Designing a nanobody against YedF

The target is YedF, a sulfurtransferase-like selenium metabolism protein from Heliorestis.

Target sequence: MKKTETMTLPESYTVGSEESITSVETDLVLHKSTIYFLKSDSIGQGSEELGKVLIKSFFYTLAEADQVPGTIILLNRAVLLACEESPVLESLLALEERGTQILSCGTCLDYYKMKEKVVSGKVSNMYTLVELLNSATKVVSL

Starting nanobody, numbered sequentially along the chain: QVQLQESGGGLVQAGGSLRLSCAASGSLSSNYAMGWYRQAPGKQREFVAISFGTLTKVAGSVKGRFTISRDNAKNTVYLQMNSLEPEDTAVYYCNVMLFLEDYWGQGTQVTVSA

Backbone model:
């Protein structure tokens, strides 16, 4: 309860239009200090085929959720998720539209030769990524 | 099922302009991306532009020359191509991304002569 101090915080509302602004009432949509941290283009350690299905289902579900993270960090093979031909590109664009910042590791993109093929989000560096992880109130690692 | 109808390709001299359009019909959800990819002979298909909601993204190689726009009431996406160069010669494909499936047009040829 945010009795008197706010409950909201969660903060969004809009859907559907335009400029979104948070306010104090309910928790809304964009959790600015929550980070989703992905290290692969699949989920789990088991069947890769299943893991690729799961990552697609995960991002589809996240993009439709009432609350979304303020930042998604993509490291290692996960950088491919933000690039041309990614099966989750529509979901990442939907999250970006809702205000989620999507950051891909630049060294990782160079390794996979995909730096010029990023579509969703932007390229970042390890200094920025570590600072964000250190200041986050919640990190969900997958 | 989704059907895509592309138009607007053709032959143009370097420095010229073309406008491609792609109309989508069929079982469309309210949330989907539309975009353009291209493939030159002997090369891999490459991303050109995409639109989702109010977001547009354009490939770095055509930034400043190509613009994507969309008429949601008509489920139609447009690619305005200015300052065309011979290297832009390719078959241009319309793409609709639904969360579960992607759909592709038949392609329209754009040829830029020197």
């Amino acid at each position: 309860m945010k009795k008197t101090e706010t409950m909201t915080l969660p903060e969004s509302y809009t859907v559907g239009s335009e400029e979104s602004i948070t306010s104090v009432e309910t928790d809304l949509v964009l959790h600015k200090s929550t980070i989703y941290f992905l290290k692969s283009d699949s989920i789990g350690q088991g069947s890769e085929e299943l893991g690729k299905v799961l990552i697609k289902s995960f991002f589809y579900t996240l993009a439709e959720a009432d609350q979304v993270p303020g930042t998604i960090i993509l490291l290692n093979r996960a950088v491919l998720l933000a690039c041309e031909e990614s099966p989750v590109l529509e979901s990442l664009l939907a999250l970006e539209e809702r205000g989620t910042q999507i950051l891909s590791c630049g060294t990782c993109l160079d390794y996979y030769k995909m730096k010029e093929k990023v579509v969703s989000g932007k390229v970042s560096n390890m200094y920025t990524l570590v600072e964000l992880l250190n200041s986050a109130t919640k990190v969900v690692s997958l | 099922q989704v059907q895509l109808q592309e138009s607007g390709g053709g032959l143009v001299q370097a420095g010229g302009s073309l406008r491609l359009s792609c109309a989508a019909s069929g079982s469309l959800s309210s949330n989907y991306a539309m975009g353009w990819y291209r493939q030159a002979p002997g090369k891999q298909r490459e991303f050109v532009a995409i639109s989702f909601g109010t977001l547009t993204k354009v490939a770095g190689s055509v930034k400043g020359r190509f613009t994507i726009s969309r008429d949601n009431a008509k489920n139609t996406v447009y690619l305005q191509m200015n300052s065309l160069e011979p290297e832009d010669t390719a078959v241009y494909y319309c793409n609709v991304m639904l969360f579960l499936e992607d759909y592709w047009g038949q392609g329209t040829q754009v040829t830029v002569s020197a």

All structures and binding effects described here were computed, and none was tested in an experiment.

The first mutant, L55K in CDR2, scored below the starting design. Neither version could be placed reliably on the target, so there were no trustworthy contacts to explain the cost of trading a hydrophobic side chain for a charged one.

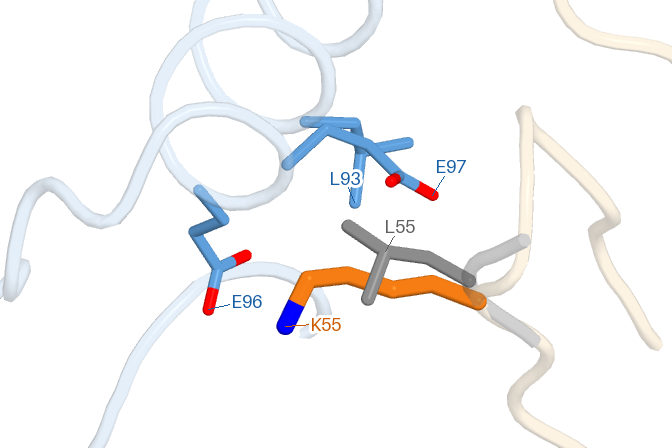
L55K, with the old side chain in gray, the new one in orange and target residues Leu93, Glu96 and Glu97 in blue. These views use one predicted model apiece and draw its polar contacts as dashes; only those that persist from model to model count as bonds in the text.

With A33N+F99Y, which made CDR1 and CDR3 more polar, predicted binding was reduced. The binding mode remained uncertain, and the loss could not be assigned to either mutation.

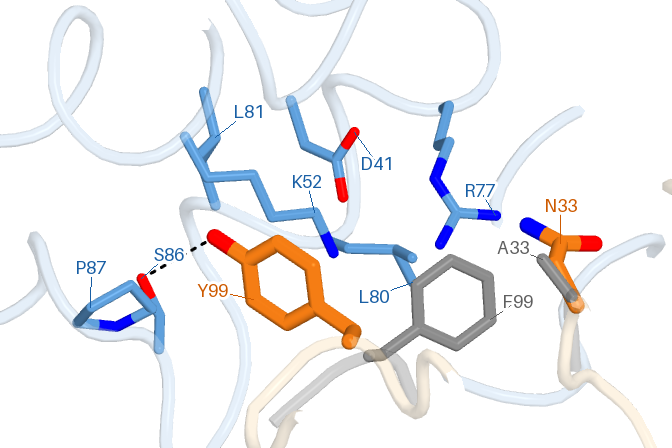
A33N+F99Y, with the old binder overlaid on the new pose near target residues including Lys52, Arg77 and Pro87.

F99E left predicted binding essentially unchanged. An acid replaced an aromatic ring in CDR3, but the nanobody still had no settled position on the target.

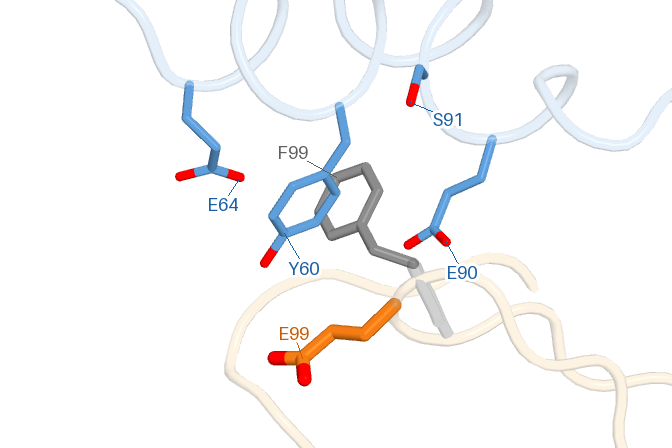
F99E with target residues Tyr60, Glu64, Glu90 and Ser91.

Next door, L100I was predicted to diminish binding. Isoleucine branches closer to the backbone than leucine, though without a dependable model of the complex the cause stayed unclear. The starting sequence remained the working design.

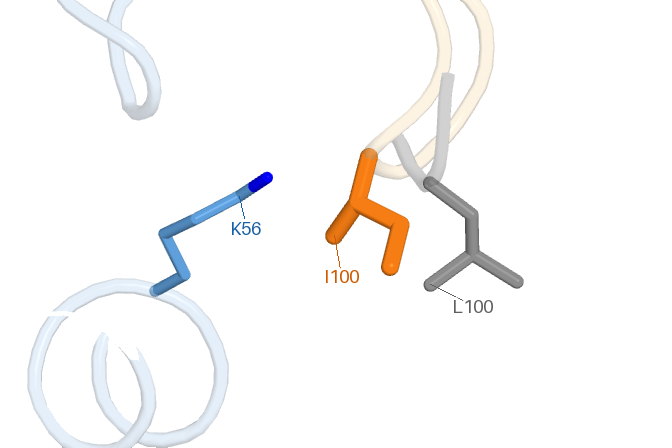
L100I with target residue Lys56.

F52Y improved the modelled interface and became the working design. The complex now had a well-defined arrangement, with Tyr52 of CDR2 lying against Glu90, Leu93, Ala94 and Glu97 on a target helix. Tyrosine plausibly suited this mixed surface because its ring can cover nonpolar atoms while its hydroxyl tolerates water and acids, although no specific hydrogen bond was evident.

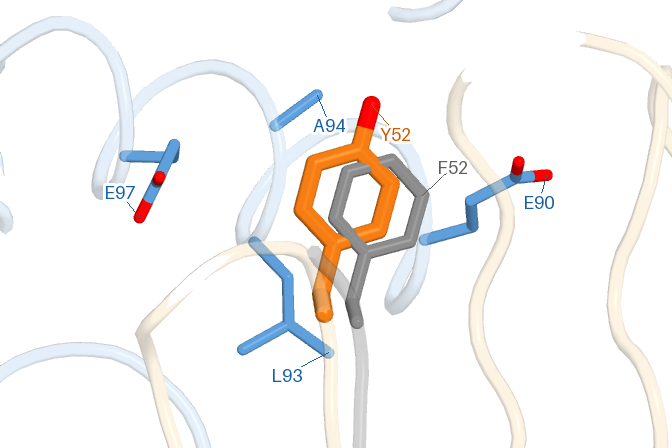
F52Y with target residues Glu90, Leu93, Ala94 and Glu97.

G53L made predicted binding much weaker. Gly53 had only grazed the target's Glu97, and with leucine there the placement became unreliable again. A bulky hydrophobic group may have fitted poorly beside the acid, or the loop may have needed some of glycine's flexibility.

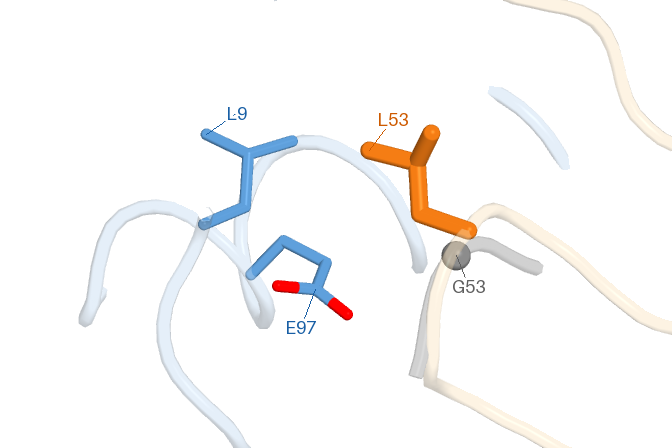
G53L with target residues Leu9 and Glu97.

Y52F+L55M scored far below the working design. Tyr52 had covered the helix and Leu55 had rested against the target's Glu96 and Glu97, but the mutant had no clear binding mode. Undoing the earlier tyrosine mutation probably contributed, and methionine's share could not be separated.

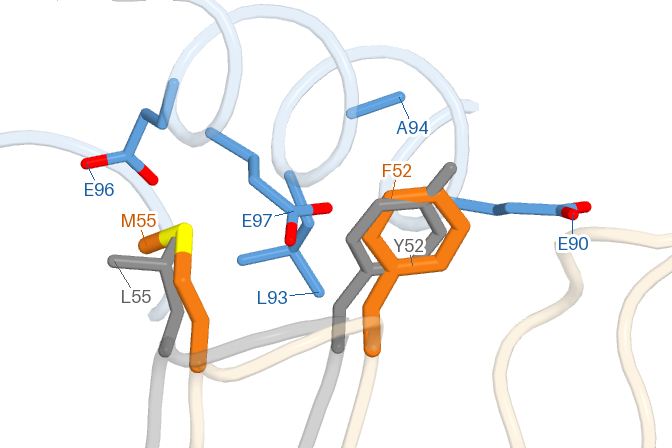
Y52F+L55M with target residues Glu90, Leu93, Ala94, Glu96 and Glu97.

F99G was predicted to boost binding and was carried forward. Phe99 had made only glancing contact with the target's Tyr60 and Glu90. Gly99 formed a backbone hydrogen bond to Glu90, and the neighbouring Leu100 gained one to the target's Lys56. Removing a poorly used ring seemed to let the CDR3 main chain settle against the surface.

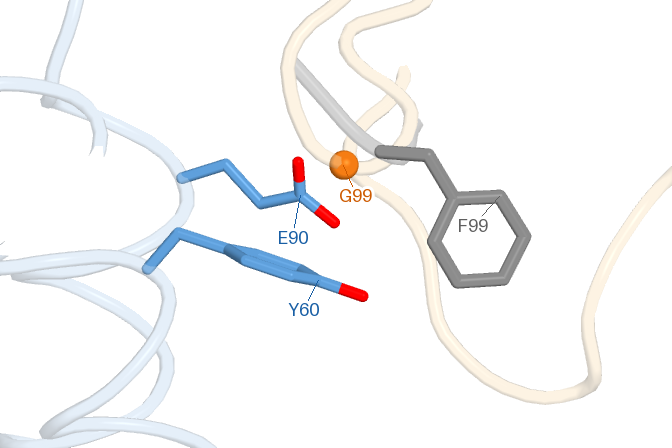
F99G with target residues Tyr60 and Glu90.

For N31E+G53R, the modelled interface deteriorated. Glu31, like the asparagine before it, merely brushed the target's Glu90, while Arg53 leaned on Glu97 without forming a salt bridge. The binder's Phe47 gained a backbone hydrogen bond to Glu85, but its Lys57 lost both a contact with Leu93 and a salt bridge to Glu96. Those losses may have outweighed the gains, and either mutation could have been responsible.

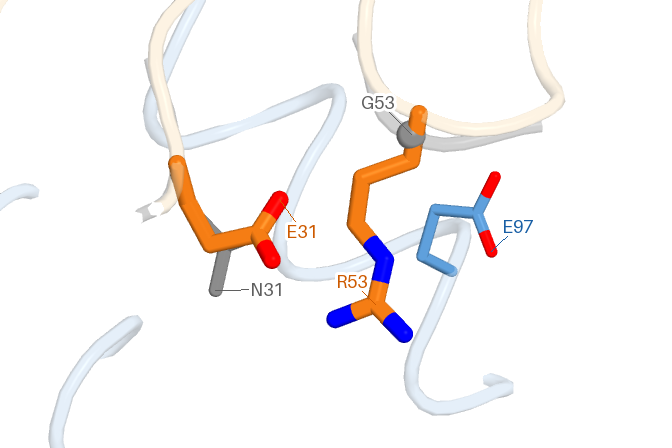
N31E+G53R with target residue Glu97.

L55W+L100F sharply reduced predicted binding. Leu55 had nestled against the target's Leu93, Glu96 and Glu97, while Leu100 had lain on Lys56 and Tyr60 and bonded to Lys56 through its backbone. With aromatic rings at both positions, the complex could no longer be modelled with confidence, suggesting that at least one site handled the extra bulk poorly.

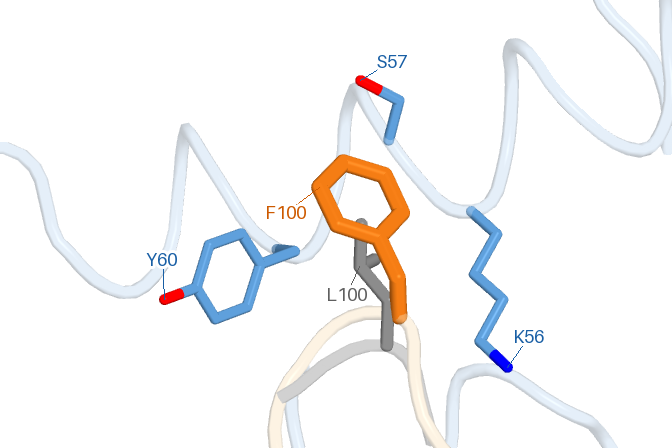
The L100F mutation of L55W+L100F, with target residues Lys56, Ser57 and Tyr60.

T54S scored about level with the working design, which kept its threonine. Serine preserved the backbone and side-chain hydrogen bonds to the target's Glu97 and gave up only the nonpolar contact with it. The hydroxyl therefore appeared to matter more than the methyl group.

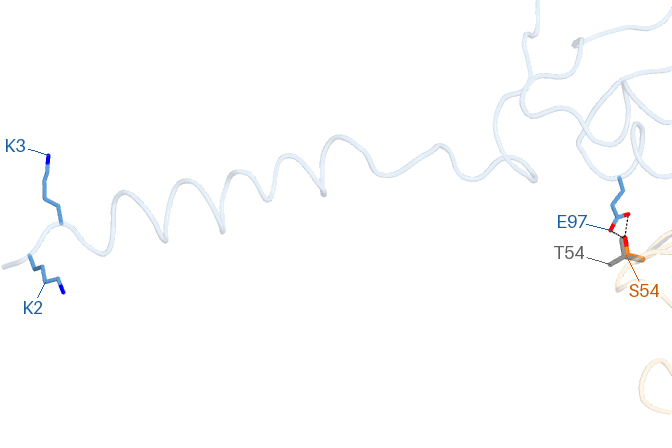
T54S with target residues Lys2, Lys3 and Glu97.

Predicted binding was weaker with L55Y. Tyrosine stayed on the target's Leu93 but left Glu96 and Glu97, reaching instead to Val119 and hydrogen bonding to its backbone. The binder's Phe47, Ile50 and Lys57 picked up contacts, yet Thr54 lost its hydrogen bonds to Glu97 and Lys57 came away from Leu93. The larger ring apparently shifted CDR2 off a useful polar anchor.

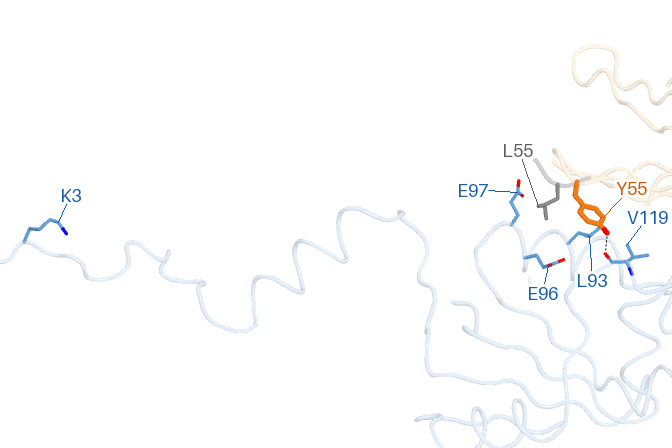
L55Y with target residues Lys3, Leu93, Glu96, Glu97 and Val119.

G99M caused the modelled interface to deteriorate severely. Methionine kept the backbone bond to the target's Glu90 and added contact with Tyr60. Elsewhere, however, the binder's Ala33 separated from Glu90, Tyr37 from Glu85 and Leu55 from Leu93. Accommodating this hydrophobic side chain may have tilted the nanobody, buying a local contact at the expense of the wider fit.

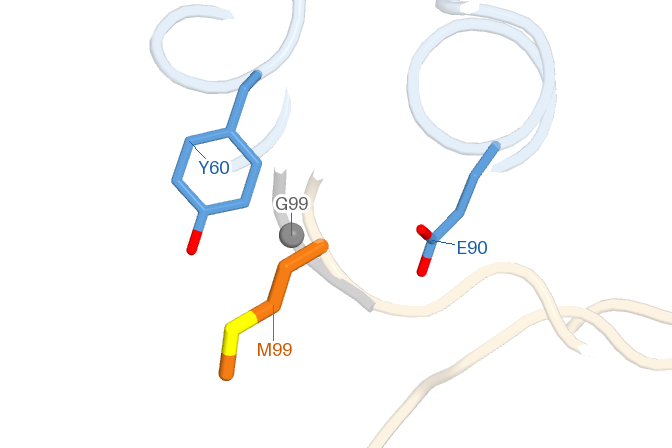
G99M with target residues Tyr60 and Glu90.

Y52N+G53N made little difference to predicted binding and was not kept. Asn52 only skimmed the helix that tyrosine had covered, and Asn53 remained marginal at the target's Glu97. The binder's Phe47 gained a backbone bond to Glu85, while Tyr37, Met97 and Gly99 each lost an interaction. The thinner contacts did not explain the even result, but it suggested that a ring at position 52 was not indispensable.

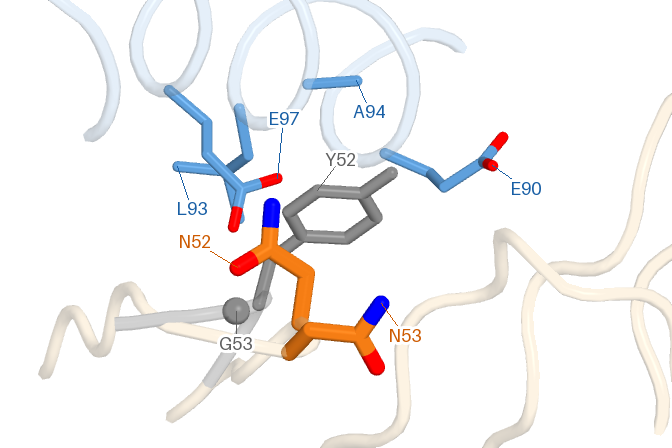
Y52N+G53N with target residues Glu90, Leu93, Ala94 and Glu97.

L98H scored above the working design and replaced it. Histidine made no more than light contact with the target's Glu90, just as leucine had. The binder's Phe47 gained a backbone bond to Glu85 while Gly99 lost its bond to Glu90, an exchange that offered no clear reason for the improvement.

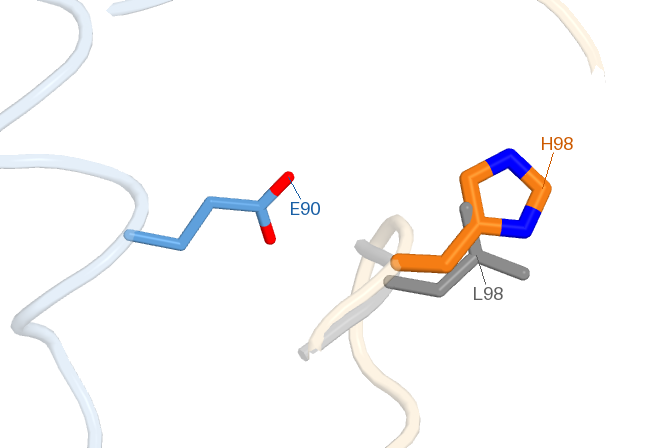
L98H with target residue Glu90.

With V58Y+M97L, predicted binding was stronger, and both mutations were kept. Position 58 had no lasting contact with the target before or after. Leu97 retained methionine's contacts with Leu89 and Glu90 but dropped Pro87. In the binder's framework, Tyr37 now lay against Glu84 and hydrogen bonded to the backbone of Glu85, and Arg45 formed a salt bridge with Glu85. This firmer hold on the target's acidic loop may have outweighed contacts lost by Ala33, Phe47 and Leu100, though neither mutation was tried alone.

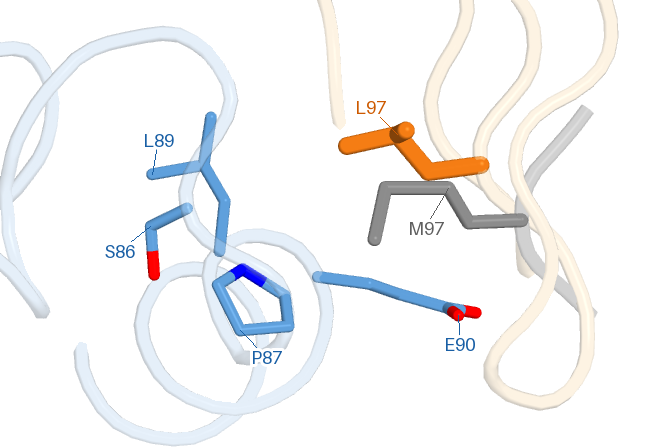
The M97L mutation of V58Y+M97L, with target residues Ser86, Pro87, Leu89 and Glu90.

G99K+D102S improved predicted binding and became the working design. Lys99 kept the backbone bond to the target's Glu90, which Gly99 had by then recovered, and position 102 stayed clear of the target. The binder's Leu100 regained contact with Lys56 and added a backbone bond to Glu90. Adding a positive charge and removing a negative one probably suited this acidic surface, and could explain why lysine was accepted where the similarly long methionine was not. Lys99 formed no salt bridge, however, and the credit belonged to the pair.

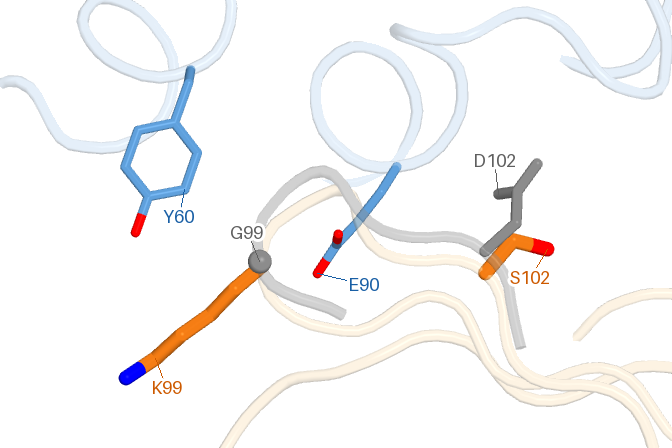
G99K+D102S with target residues Tyr60 and Glu90.

K99R left predicted binding about the same, so lysine stayed. Arginine made the same backbone bond to the target's Glu90, consistent with either basic side chain serving here.

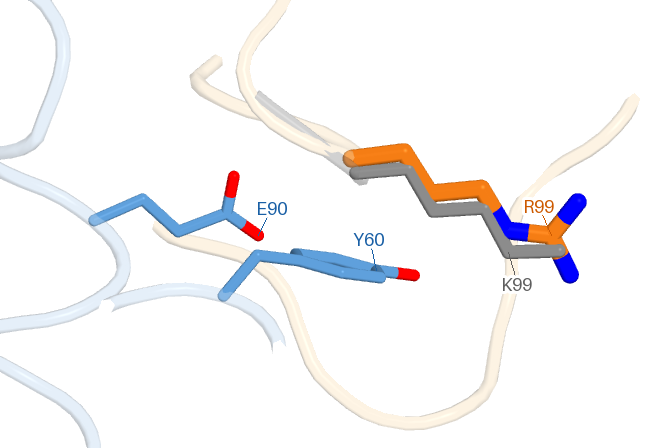
K99R with target residues Tyr60 and Glu90.

The best design overall carried F52Y+V58Y+M97L+L98H+G99K+D102S. It scored far above the starting nanobody and had a confidently modelled interface.

Final sequence: QVQLQESGGGLVQAGGSLRLSCAASGSLSSNYAMGWYRQAPGKQREFVAISYGTLTKYAGSVKGRFTISRDNAKNTVYLQMNSLEPEDTAVYYCNVLHKLESYWGQGTQVTVSA

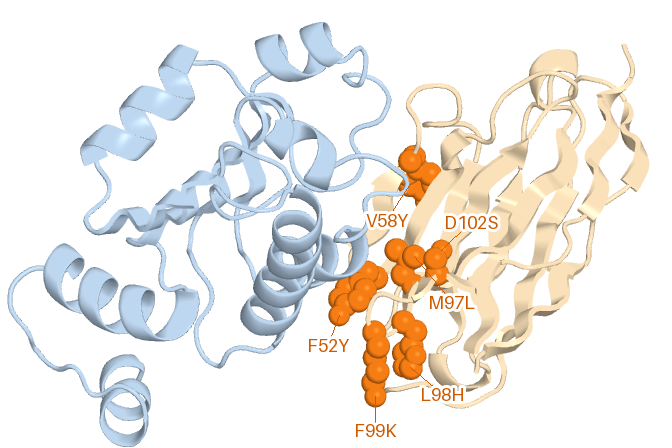
The final complex, with the target in pale blue, the binder in pale orange and the side chains that differ from the start as orange spheres.

The predictions favored a binder that covers the nonpolar patch on the target's helix from Leu89 to Glu97 while giving the surrounding glutamates polar partners. In CDR2, Ile50, Tyr52 and Leu55 gathered over the target's Leu93. Tyrosine was preferred to phenylalanine at 52, and no replacement improved on leucine at 55. Position 54 did well with a small hydroxyl side chain bonding to Glu97, and Lys57 supplied a positive charge for Glu96.

In CDR3, the models favored leucine at 97 against the target's Leu89 and Glu90, leucine at 100 against Lys56 and Tyr60, and a main chain at 99 and 100 able to hydrogen bond to Glu90. Position 99 accepted glycine or, alongside Ser102, a basic residue. The framework mattered too, with aromatic Tyr37 and Phe47 and basic Arg45 holding the target's loop at Glu84 and Glu85. His98 was favored for reasons the contacts did not reveal.

The predictions argued against large side chains at 53, bulky rings at 55 and hydrophobic side chains such as phenylalanine or methionine at 99. A new contact was generally a poor trade when it came with the loss of CDR2's hold on the target's Leu93, Glu96 or Glu97.